# Designing a minibinder against DNA damage-inducible protein I

The target was DNA damage-inducible protein I from Escherichia coli O157:H7.

Target sequence: MRIEVTIAKTSPLPAGAIDALAGELSRRIQYAFPDNEGHVSVRYAAANNLSVIGATKEDKQRISEILQETWESADDWFVSE

Starting binder sequence: PAEELKEKVSELYDKYDMKNEEDRRIFYIKALEVIEEAGKRATERQRKYLKFMYAKIKFLLDNGLEFSLEAFERFVDRHMN

The predicted pose of the binder on its target:
Amino acid sequence: MRIEVTIAKTSPLPAGAIDALAGELSRRIQYAFPDNEGHVSVRYAAANNLSVIGATKEDKQRISEILQETWESADDWFVSE
Amino acid sequence: PAEELKEKVSELYDKYDMKNEEDRRIFYIKALEVIEEAGKRATERQRKYLKFMYAKIKFLLDNGLEFSLEAFERFVDRHMN
């Protein structure tokens, strides 16, 4: 499955946060779906969006919840230089 | 400073029904305004964390996701003092 997160260019993240988010989300997705390798992409685009390709409706919902939890636990993964 | 930011966002949080999508949307819009205002008096280091919080809340708003006041206040306590 493929997980694509886009961050709106009009509300950019600080330096390093795109990569940190991608890494942490990838780790949490791998933990939650160990038998199904999920490819995570985080990039800038025109809109804030989550797109999940090649997953069931139930898995898409769980991935959305994982993303929200990742955002709300930034202290675990966003270490400011 | 950190206490003023937490007080303003907490007051907004208490004012709106966060289970109601319209109220939650209004909360996000107003919380983004509070964060922008805080940036005018923030240090360069603090602006980095405000930028992160702004992007997070904008993402939650744009995707109809839920907000954790506890997580927000913990992040502010850790990074905005």

All structures and effects on binding described here were computed, and none was measured experimentally.

## Round 1: K48→F, K51→A and S68→D

In the binder's third helix, K48 touched target P14 and hydrogen-bonded to S80, while K51 lay against target P12, L13 and P14. The backbone of loop residue S68 bonded to target E72. With all three replaced, the design ranked far worse than the start. No reliable binding arrangement emerged, so the cause could not be traced.

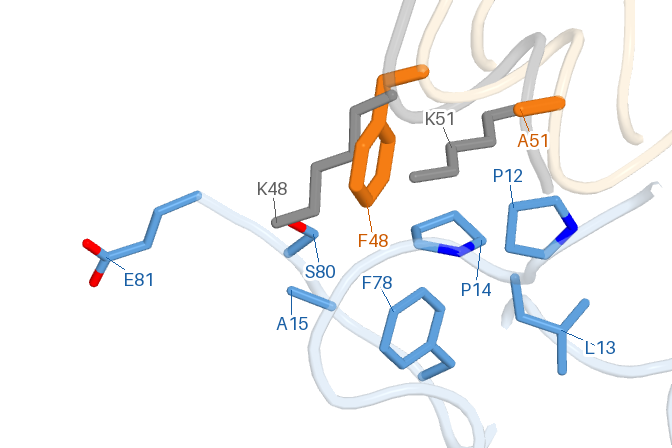
K48→F and K51→A near target P12, P14 and S80, with old side chains gray, new ones orange and target residues blue. These views use one predicted model apiece and draw its polar contacts as dashes; only those that persist from model to model count as bonds in the text.

## Round 2: K56→A

Binder K56, also in helix 3, rested on target W71 and formed a salt bridge with E72. On its replacement by alanine, predicted affinity fell sharply. A56 still touched W71, but the salt bridge vanished, as did hydrogen bonds from binder E66, S68 and H79. The charge pair probably helped seat this region.

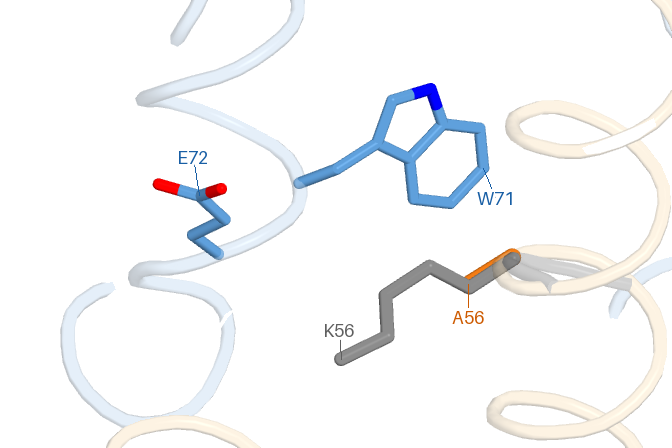
K56→A beside target W71 and E72.

## Round 3: K56→Y

Tyrosine next replaced the same lysine beside target W71 and E72. The modelled interface deteriorated greatly. Y56 touched both residues and hydrogen-bonded to E72, but binder F52 lost contact with W71. A bulky, neutral donor was apparently a poor substitute for a flexible cation.

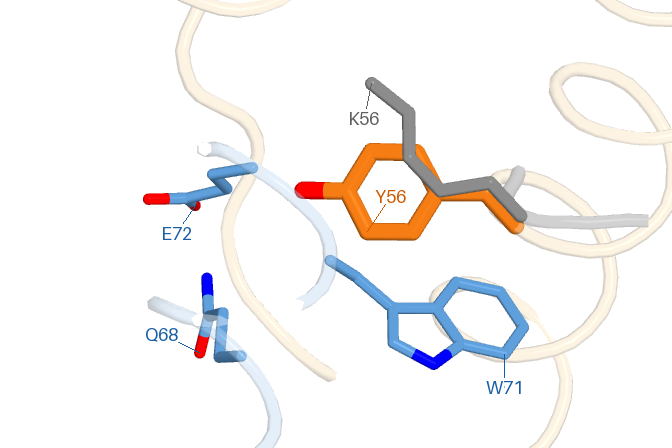
K56→Y with target Q68, W71 and E72.

## Round 4: Y49→V, A55→W and F67→K

In helix 3, Y49 lay against target F78 and S80, and A55 against target L13. Loop residue F67 only grazed target Q68 and E72. The triple replacement was expected to be a much weaker binder. Its placement on the target was uncertain. Tryptophan may have been too large for position 55, although it was never tested alone.

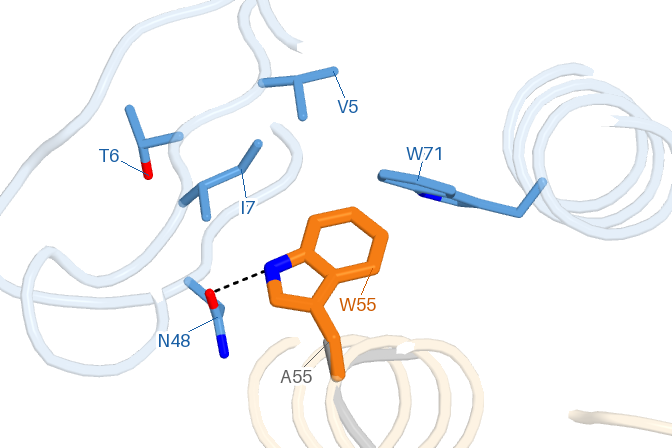
A55→W near target V5, I7, N48 and W71, with the old binder superimposed on the new pose.

## Round 5: L60→N

Binder L60, in helix 3, made only glancing contact with target E72. Asparagine there was computed to be highly unfavorable. N60 remained just as peripheral, but binder S68 lost its hold on E72. The leucine may have supported the neighboring loop in a way that a shorter, polar side chain could not.

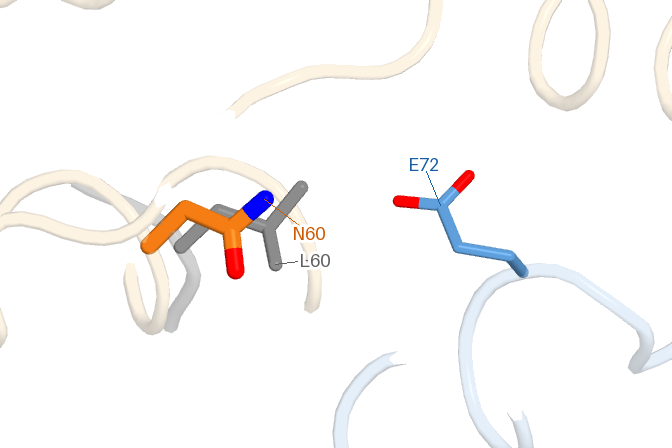
L60→N near target E72.

## Round 6: E7→K

This replacement reversed a charge in binder helix 1, where E7 had no lasting contact with the target. Predicted affinity fell. K7 likewise stayed out of the interface, and although binder S68 and H79 lost hydrogen bonds, the contacts offered no direct explanation.

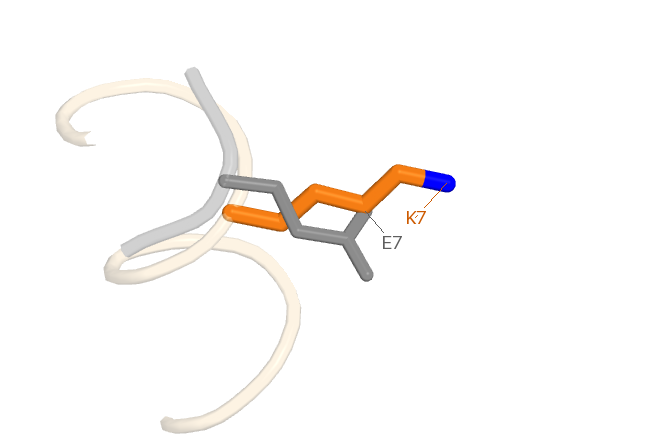
E7→K, with no target residue close enough to be drawn.

## Round 7: Y49→L

Leucine replaced the binder tyrosine lying against target F78 and S80. The design ranked worse than the start, which remained the best design so far. L49 kept both partners, suggesting that a broad aromatic ring suited this surface better than a branched aliphatic group.

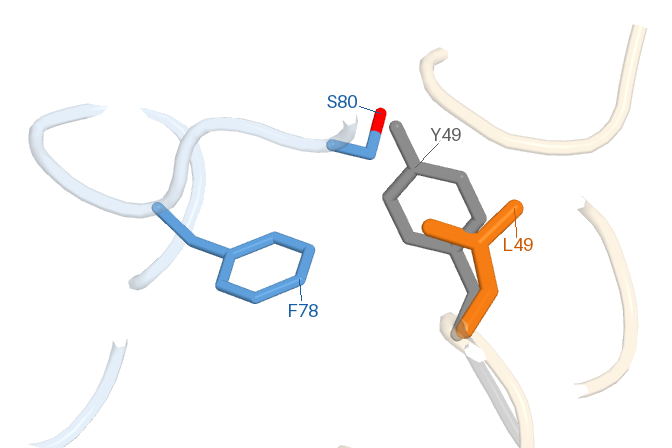
Y49→L against target F78 and S80.

## Round 8: A55→S, L60→M and L65→Y

Binder A55 touched target L13, whereas L60 scarcely reached target E72 and loop residue L65 only brushed target S64 and Q68. With these replacements the modelled interface improved, and all three were carried forward.

S55 kept the L13 contact and hydrogen-bonded to the backbone of target S11. M60 settled against E72, while Y65 bonded to S64 and lay along target L67 and Q68. Added hydroxyl groups and longer reach plausibly helped, but no single replacement could be credited.

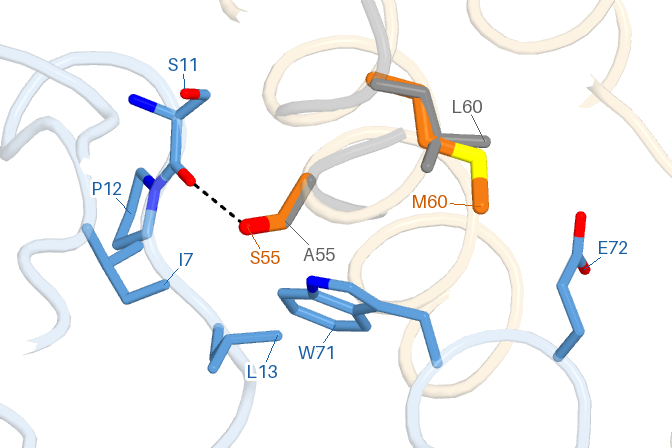
A55→S and L60→M with target S11, L13, W71 and E72.

## Round 9: K51→Q

Binder K51 ran along the target loop at P12, L13 and P14. With glutamine in its place, predicted affinity rose markedly, giving a new best design so far. Q51 hydrogen-bonded to the backbone of P12 and L13 while still touching L13 and P14. Its amide, both donor and acceptor, probably matched the exposed backbone well enough to outweigh bonds lost by binder Y65 and E66.

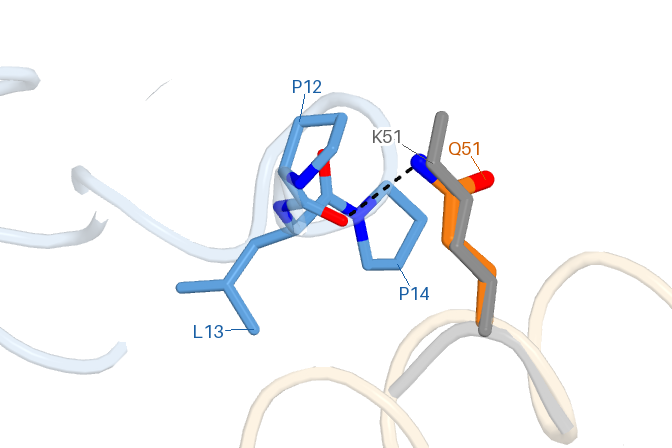
K51→Q beside target P12, L13 and P14.

## Round 10: G39→K, S55→A and K56→A

G39, in binder helix 2, had no regular target partner. S55 bonded to target S11, and K56 paired with target E72. The combination ranked slightly worse than the best design so far. The alanines kept contact with target L13 and W71, respectively, but lost the polar interactions. The penalty was much milder than for K56→A alone, perhaps because binder Y65 and E66 regained hydrogen bonds in this different background.

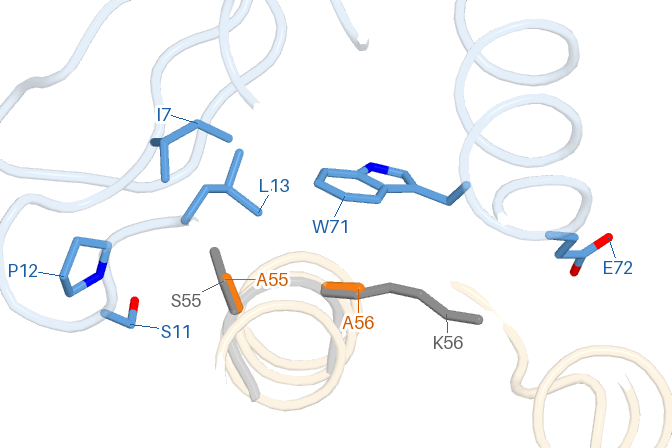
S55→A and K56→A near target S11, L13, W71 and E72.

## Round 11: K48→R

By this stage, binder K48 merely rested against target S80. Arginine was computed to be slightly favorable and was retained. R48 preserved the contact and added a hydrogen bond to S80, probably aided by the reach and multiple donors of its guanidinium group.

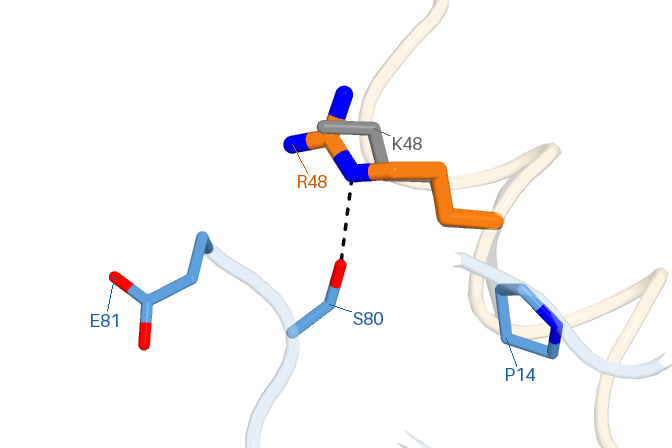
K48→R near target P14, S80 and E81.

## Round 12: K56→I, M60→Y and N63→S

Along helix 3, K56 met target W71 and E72, M60 also touched E72, and N63 bonded to the backbone of target N48. Replacing them made predicted affinity fall steeply. I56 and Y60 both lay on W71 without engaging E72, and S63 had no stable partner. Additional nonpolar contact apparently could not repay the combined polar losses.

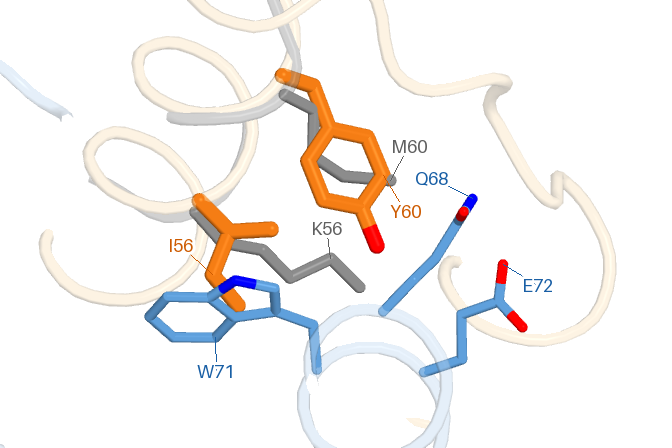
K56→I and M60→Y with target Q68, W71 and E72.

## Round 13: F75→R

F75, in binder helix 4, covered target A74, D75 and F78. When it became arginine, the modelled interface deteriorated severely. R75 turned to target E72, forming a salt bridge and a backbone hydrogen bond, while binder Y49 lost contact with F78. The new charge pair seemed worth less than the aromatic packing it displaced.

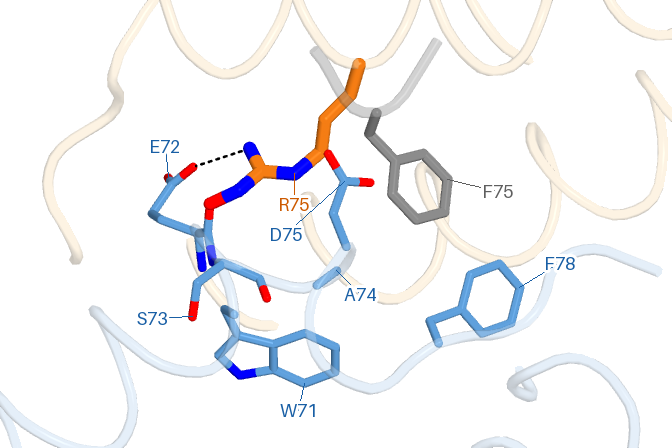
F75→R among target E72, A74, D75 and F78.

## Round 14: R48→F, Q51→A and I57→A

Binder R48 bonded to target S80 and Q51 to the backbone of target P12 and L13, while I57, in the same helix, had no consistent target contact. The variant was expected to be a weaker binder than the best design so far. F48 lay against target P14 and F78, A51 touched only P14, and A57 remained uninvolved. The lost hydrogen bonds were a likely cause, though an effect of I57→A on the fold could not be excluded.

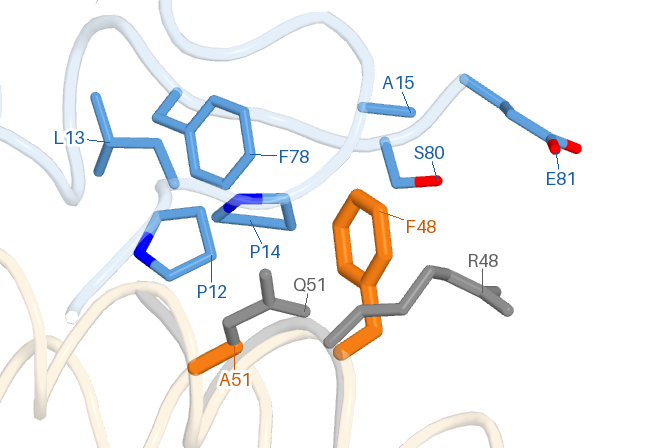
R48→F and Q51→A near target P12, L13, P14, F78 and S80.

## Round 15: Y49→L, Q51→D and F52→M

Binder Y49 touched target F78 and bonded to the S80 backbone, and Q51 held the target loop around L13. Binder F52 nestled among target L13, P14, A17, W71, A74, W77 and F78. The design with all three replaced ranked far worse. L49 retained only S80, D51 hardly reached the loop, and M52 lost L13, A17 and A74. Poorer filling of the hydrophobic site and loss of the amide probably both contributed.

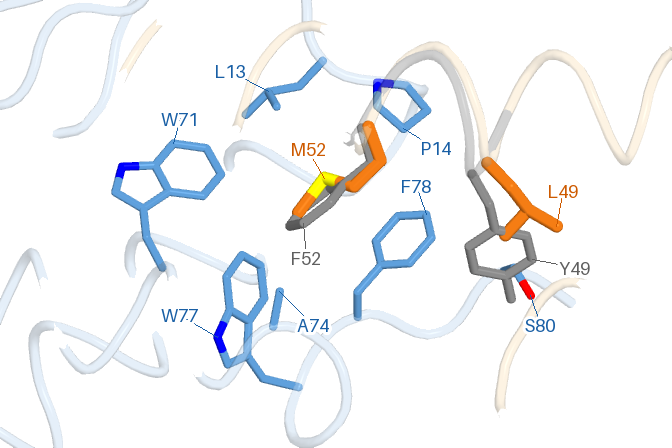
F52→M and Y49→L with target L13, P14, W71, W77, F78 and S80.

## What this target wants from a binder

The best design overall came from round 11 and carried K48→R, K51→Q, A55→S, L60→M and L65→Y. It ranked far better than the start, with a confidently predicted interface.

Final binder sequence: PAEELKEKVSELYDKYDMKNEEDRRIFYIKALEVIEEAGKRATERQRRYLQFMYSKIKFMLDNGYEFSLEAFERFVDRHMN

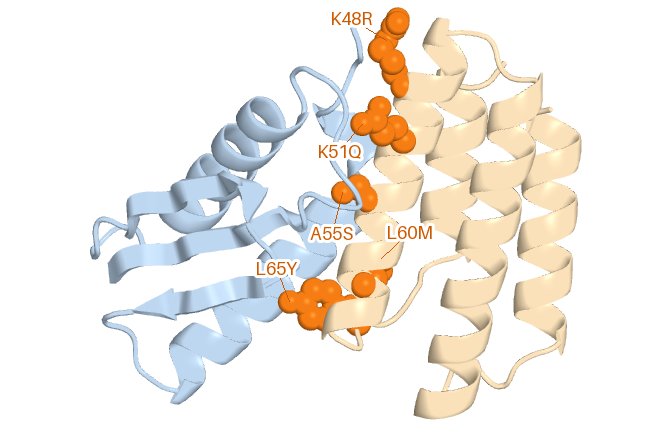
The final complex, with the target pale blue, the binder pale orange and side chains differing from the start as orange spheres.

The predictions favored an aromatic center on binder helix 3. F52 occupied the target's hydrophobic site, and F59 covered a patch including target V5, I7, L67 and W71, although neither was tested individually. Near target F78, binder Y49 was preferred to leucine and F75 to arginine.

Around that center, the predictions favored matched polar groups: glutamine at binder position 51 for the target's loop backbone, lysine at 56 for target E72 and, by a small margin, arginine at 48 for target S80. Binder S55, M60 and Y65 were supported only as a set.

The models argued against removing the charge at binder position 56, placing asparagine at 60, trading aromatic packing for a salt bridge and, less certainly, adding great bulk at 55. Even the charge reversal at position 7, away from the interface, carried a predicted cost.